Interviewer: What is the target, and where does the binder sit?

Designer: It is a DUF985 domain-containing protein from Actinomycetes. A 92-residue minibinder is modelled against a site made mostly of strands and loops. All structures and binding outcomes here are computed, with no experiment behind them.

Interviewer: The target sequence is: MNPLTREEIAQLLDLSELDQEGGLHRQTYADEYSTAIYYLVGGDQWSELHRLSGPEVYHWYAGAPLLLVEIDESGERRETILGNDLRAGQRPQHVVKAGVWQGSMSLGEWTLLGTTMAPGFSWEGFEIASKEMQDAYGIKSLQKHDEGK

The starting binder is: MSREELIKKAKEFAERQAKKLTGGKEFKARFMVFEGVEFLVVSLRVYAPNGEKLYLLSVLINKEGEVTLYINKVKGNTLKLEKIGSEEELDR

Folding the sequences together gives this model.
């Protein structure tokens, strides 16, 4: 059996691009109390720096660990590794508090997550970071590439 | 040790691991470095000479200087985790 690729997971779970934030997702549940999604990052896709008006619970499901960056209202930065290696201090669940800036990247080929929000996600509660903030603190700006030799 | 020196050592360590994984065969590689406040991540994408992706290695170093190596084998489901110890082990 061939290993699952990011593209196969996207097809099997019926995922599509998440506007503005990036990555692939599908909302699996929504009602007056909460929302839940599948969320997939990896390859050349990451979760762009954004904030939400409500708390968001991340649930790591499979793949590589996720590197999650948070910036609180005072500007303090924190980083969390979500994954299943409990002995290394990883945890599969993490809560991003309302109003905290968040962005993330996979540490491998892909990371499959779920996220839940209560109150549920709304675009009215979503804010993508400004270009200036992305340049200073965004996932892309913290990555540097060069060729191996 | 300076941050630049640590990055250099992590890159060299990742290359040595890639050499072991490829059995000493020729490979091409591309680095990515993530410089965070709590973690430094040095990742190495390993390709065969024909361009086929083989591995993605990530060297994760935390504030305490603990080093963890993640090896993601593109073919096969193997994600290996190896706790290396301290930054000093990067010289090996």

Each trial mutates the parent, the best binder so far. Can serine 58 to methionine out-bind it?

Designer: Ser58 hydrogen-bonds to the backbone of target Leu107. The variant is predicted to fall far short, with no reliable placement on the target. Methionine cannot keep that bond and may be too bulky.

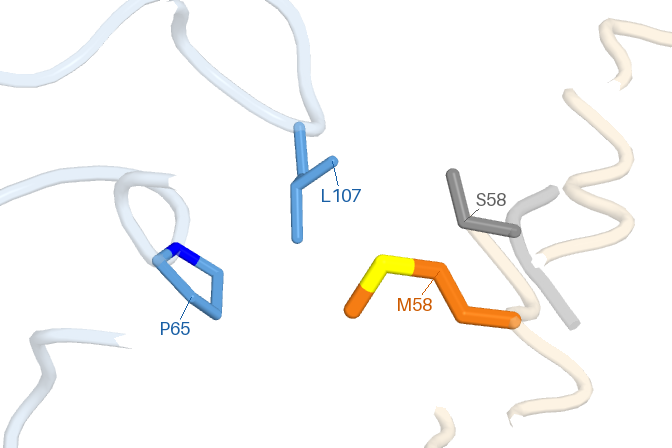
Serine 58 to methionine beside target Pro65 and Leu107, with the old side chain gray, the new one orange and target residues blue. Each close-up shows one of several predicted models, with close polar atoms joined by dashes; the text counts only contacts that most of the models share.

Interviewer: With glutamate 15 to arginine and phenylalanine 39 to valine, is binding tightened or loosened?

Designer: Glu15 grazes target Lys149, while Phe39 rests on target Glu79 and Ile81. Seemingly neither, in the prediction, so the parent stays. Arg15 remains peripheral, and Val39 touches Glu79 but loses Ile81 and a backbone hydrogen bond. New contacts from binder Asn77 may compensate.

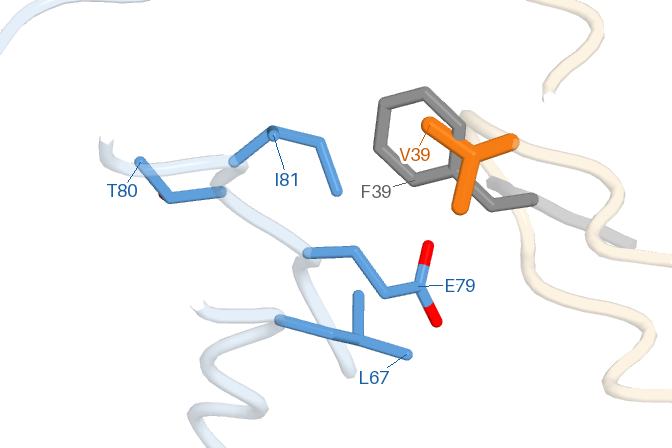
Phenylalanine 39 to valine, near target Leu67, Glu79 and Ile81.

Interviewer: How would you describe the impact of tyrosine 70 to alanine?

Designer: Tyr70 lies against target Pro65 and hydrogen-bonds to Gln90. The predicted impact is strongly negative, and no convincing pose emerges. Removing the ring probably leaves a gap in the interface.

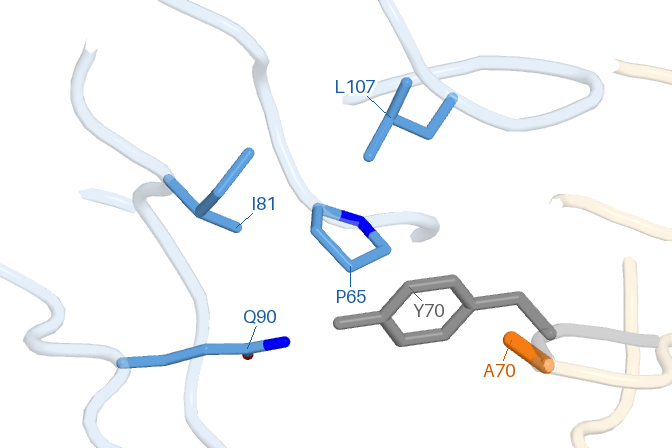
Tyrosine 70 to alanine, overlaid on the parent's pose, near target Pro65 and Gln90.

Interviewer: What consequence do valine 37 to lysine and glycine 76 to asparagine have?

Designer: In the binder's loops, Val37 contacts target Arg77 and Glu79, and Gly76 brushes target Pro3. Predicted binding becomes much weaker, without a dependable pose. Lysine might repel Arg77, or the other loop might need glycine's flexibility.

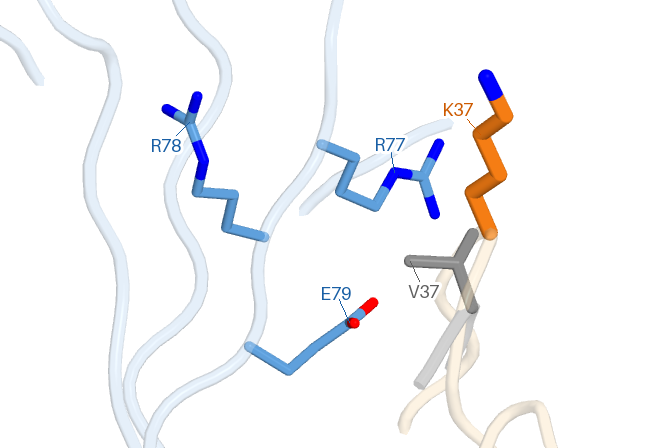
Valine 37 to lysine, near target Arg77, Arg78 and Glu79.

Interviewer: Do leucine 56 to tyrosine and leucine 81 to glutamine make it bind better?

Designer: These strand leucines touch target Gly108 and Asp85, respectively. Yes, predicted binding goes up, and both mutations carry forward. Tyr56 spreads across target Gly43, Leu107, Gly108 and Glu109, while Gln81 meets target Ala88 and hydrogen-bonds to Gln90. The broader packing, the new bond or both could be responsible.

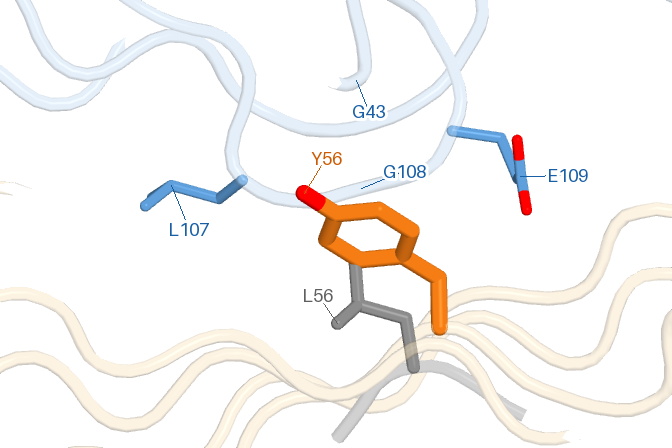
Leucine 56 to tyrosine, near target Gly43, Leu107, Gly108 and Glu109.

Interviewer: Does isoleucine 7 to serine with phenylalanine 39 to lysine help or hurt?

Designer: Ile7, in the helix, skims target Leu142, and Phe39 now sits on target Leu67, Val69 and Ile139. The pair hurts predicted binding badly. Ser7 has no lasting contact, and Lys39 leaves that hydrophobic patch for target Glu79. A charge probably suits the patch poorly, though serine could also weaken the binder's fold.

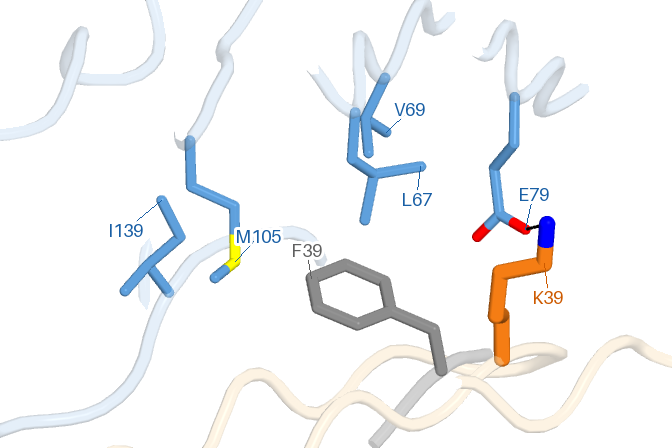
Phenylalanine 39 to lysine, near target Leu67, Val69, Glu79 and Ile139.

Interviewer: Can glutamate 38 to serine out-bind the parent?

Designer: Glu38, in a loop, forms a salt bridge with target Arg77. Yes, the variant is predicted to bind better, and it becomes the parent. Ser38 hydrogen-bonds to target Glu79, which plausibly prefers a small hydroxyl to another acid nearby.

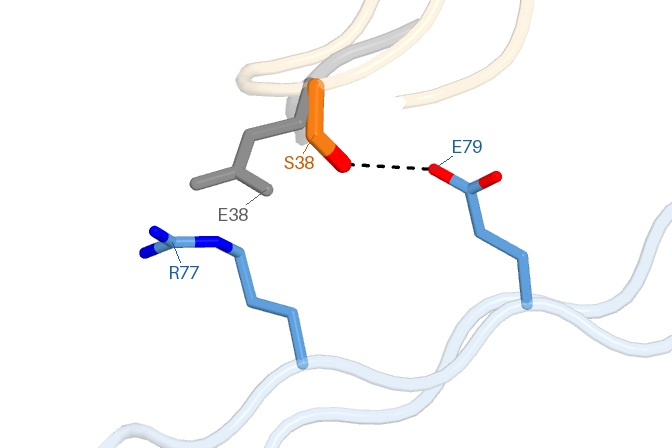
Glutamate 38 to serine, near target Arg77 and Glu79.

Interviewer: With valine 33 to isoleucine and tyrosine 56 to leucine, is binding tightened or loosened?

Designer: Val33 pairs backbones with target Leu142, and Tyr56 covers target Leu107 through Glu109. Loosened, by the look of the prediction. Ile33 keeps valine's contacts while Leu56 loses Leu107, so the missing ring is the likelier cause, although the mutations come together.

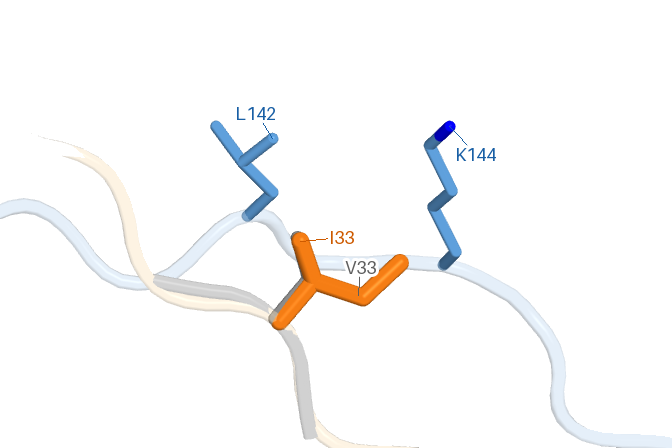
Valine 33 to isoleucine, near target Leu142 and Lys144.

Interviewer: What is the impact of lysine 73 to aspartate?

Designer: Lys73, on the fourth strand, has no persistent target partner. The computed impact is strongly negative. Asp73 has no partner either, so direct contacts don't explain it. Aspartate is a poor strand former and may disturb the sheet, where binder Leu79 loses target Gly63 and Ala64.

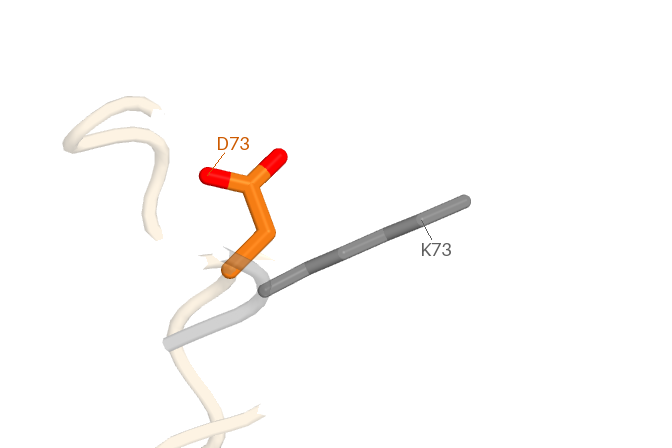
Lysine 73 to aspartate, with no target residue close enough to draw.

Interviewer: What follows from asparagine 62 to glutamate and tyrosine 70 to phenylalanine?

Designer: Asn62 just reaches target Glu79, and Tyr70 now leans on target Pro65 and Leu107. Modelled binding becomes weaker. Phe70 keeps that packing and adds target Ile81, whereas Glu62 puts a negative charge beside Glu79. Repulsion seems likely, though the lost hydroxyl may matter too.

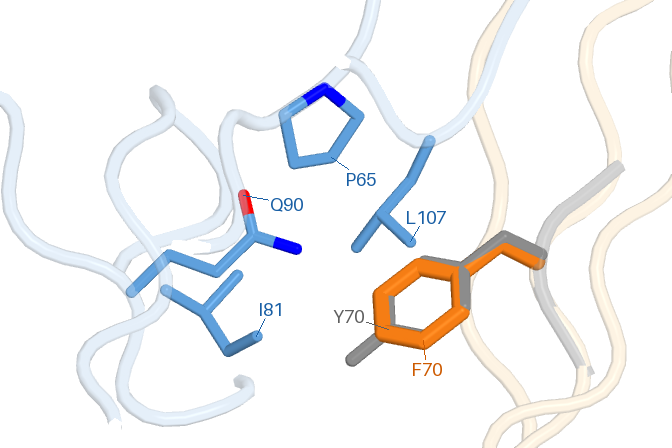
Tyrosine 70 to phenylalanine, near target Pro65, Ile81, Gln90 and Leu107.

Interviewer: Does glutamate 35 to glutamine improve binding?

Designer: Glu35 makes a backbone hydrogen bond and a salt bridge with target Lys140, and touches Leu142. No, predicted binding stays about the same, and the parent is kept. Gln35 retains the backbone bond and Leu142, suggesting the salt bridge adds little.

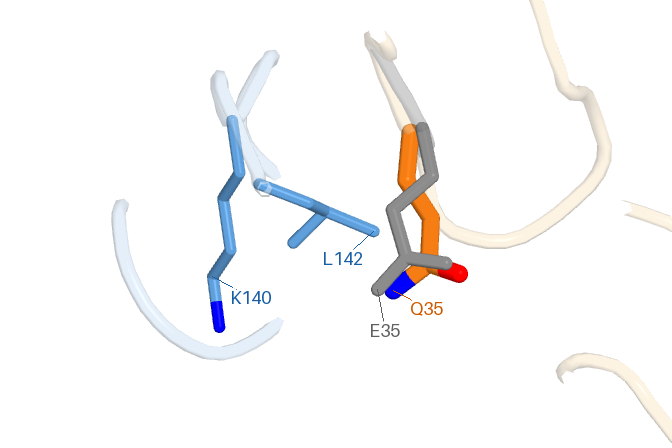
Glutamate 35 to glutamine, near target Lys140 and Leu142.

Interviewer: Does isoleucine 7 to tyrosine with arginine 45 to leucine help or hurt?

Designer: Ile7 lightly touches target Leu142, and Arg45, on the second strand, forms a salt bridge with target Glu109. The pair is predicted to hurt greatly. Tyr7 reaches target Lys144, but Leu45 has no stable contact. The lost charge pair could explain it, as could tyrosine crowding the binder's fold.

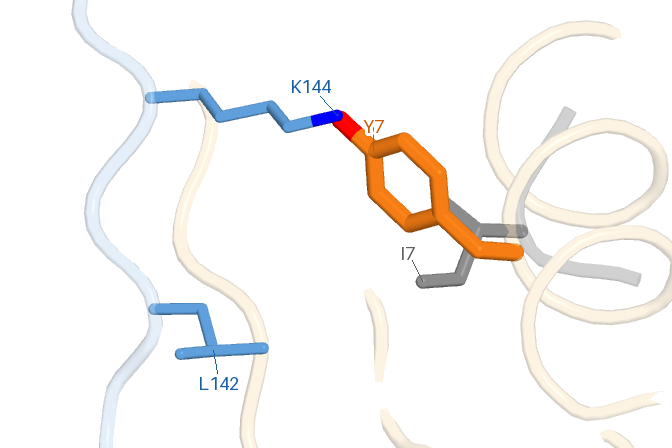
Isoleucine 7 to tyrosine, near target Leu142 and Lys144.

Interviewer: Can glutamine 81 to asparagine out-bind the parent?

Designer: Gln81 touches target Ala88 and hydrogen-bonds to Gln90. No, the variant falls short in the prediction. Asn81 bonds to target Asp85 instead, so the shorter amide apparently cannot reach the more favorable partners.

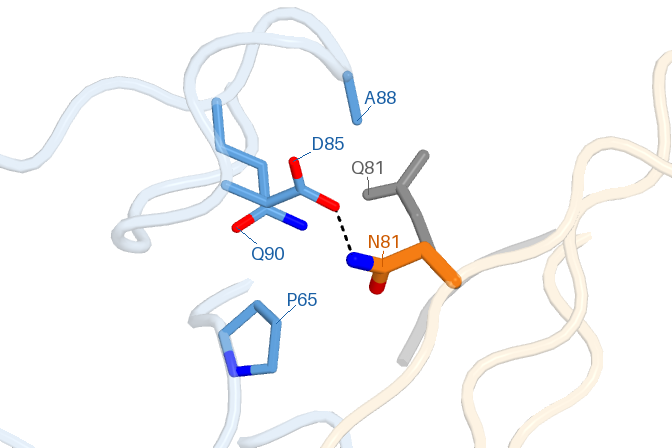
Glutamine 81 to asparagine, near target Asp85, Ala88 and Gln90.

Interviewer: Do lysine 53 to histidine and valine 74 to asparagine tighten or loosen binding?

Designer: Both sit in loops, Lys53 salt-bridged to target Glu109 and Val74 grazing target Pro3 and Glu109. They loosen it, as modelled. His53 touches Glu109 without the bridge, Asn74 rests on Pro3, and binder Leu79 loses target Gly63 and Ala64. Histidine is mostly neutral, so weaker attraction may contribute.

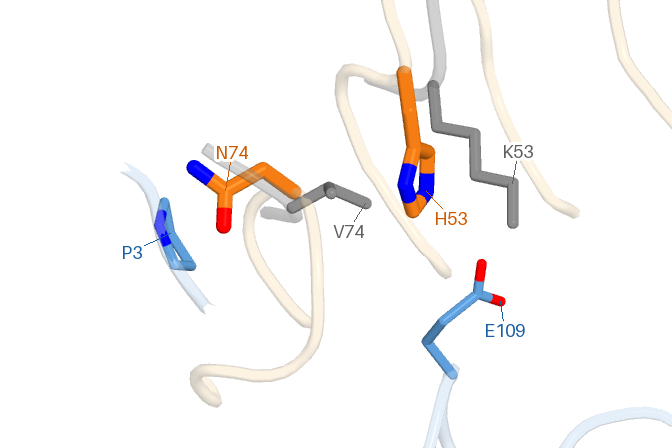
Valine 74 to asparagine and lysine 53 to histidine, near target Pro3 and Glu109.

Interviewer: How would you describe the impact of phenylalanine 34 to asparagine with asparagine 72 to glutamate?

Designer: Phe34, on the first strand, nestles against target Trp46, Met105, Ile139 and Ser141. Asn72 hydrogen-bonds to the backbone of target Glu109. The predicted impact is positive, and both mutations are kept. Asn34 still touches Met105 and bonds to target Lys140's backbone, while Glu72 keeps the Glu109 bond. Binder Val33 gains a backbone bond with target Gln143, so the strands may pair better, but neither mutation can be credited alone.

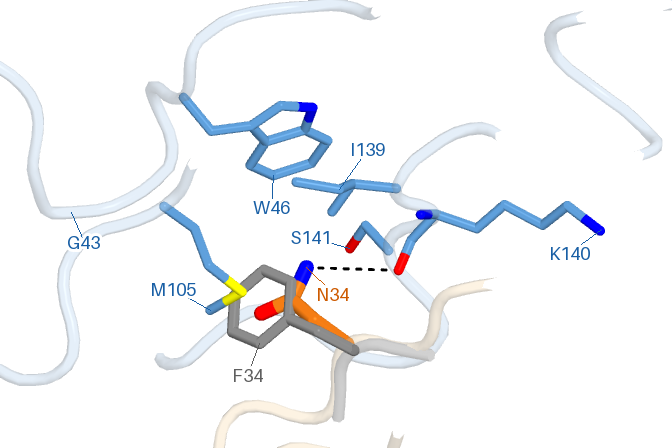
Phenylalanine 34 to asparagine, near target Trp46, Met105, Ile139 and Lys140.

Interviewer: What consequence do asparagine 34 to serine and leucine 44 to phenylalanine have?

Designer: Asn34 holds target Met105 and Lys140, while Leu44 only brushes target His145. Predicted binding becomes weaker, and the binder sits differently. Ser34 bonds to target Glu79 and touches Leu142, and Phe44 finds no consistent partner. Serine may be too short for the Lys140 bond, or the new ring may distort the binder.

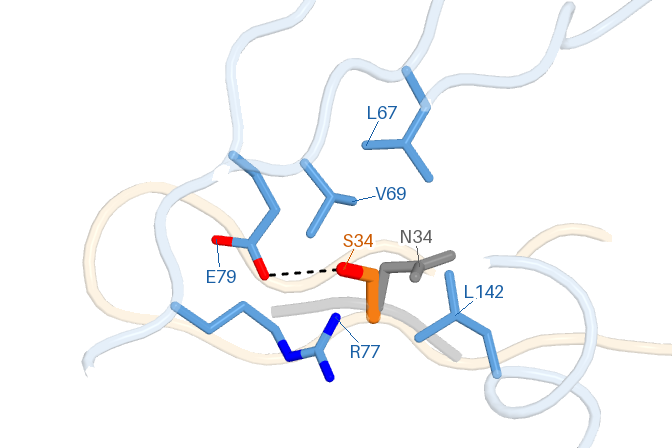
Asparagine 34 to serine, with the parent overlaid on the new pose, near target Glu79 and Leu142.

Interviewer: Which design comes out best overall?

Designer: The one combining phenylalanine 34 to asparagine, glutamate 38 to serine, leucine 56 to tyrosine, asparagine 72 to glutamate and leucine 81 to glutamine. It is predicted to bind far better than the start, with a confidently modelled interface.

Its sequence is: MSREELIKKAKEFAERQAKKLTGGKEFKARFMVNEGVSFLVVSLRVYAPNGEKLYYLSVLINKEGEVTLYIEKVKGNTLKQEKIGSEEELDR

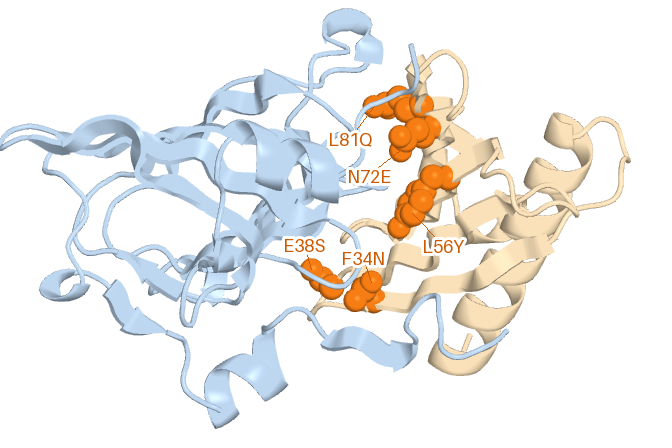
The final complex, with the target pale blue, the binder pale orange and side chains that differ from the start as orange spheres.

Interviewer: So what does this target want from a binder?

Designer: The predictions favor a binder strand, Phe31 through Glu35, pairing with the target backbone from Lys140 to His145. Around it, they favor rings: Phe39 on the target's hydrophobic Leu67 patch, Tyr56 over target Gly108 and Glu109, and Tyr70 on target Pro65. Valine is tolerated at position 39 in one early pair.

They also favor polar side chains of suitable reach: Ser58 for the backbone of target Leu107, Ser38 for target Glu79 and Gln81 for target Gln90. Binder Asn34 and Glu72, and the positive Arg45 and Lys53 beside target Glu109, look useful too, though their support, like that for Phe39 and Tyr56, comes from paired mutations.

On the binder, the predictions argue against methionine at 58, alanine at 70, a shorter amide at 81 and aspartate at 73. More tentatively, they disfavor lysine at 37 or 39, replacing Ile7, and placing an acid beside target Glu79.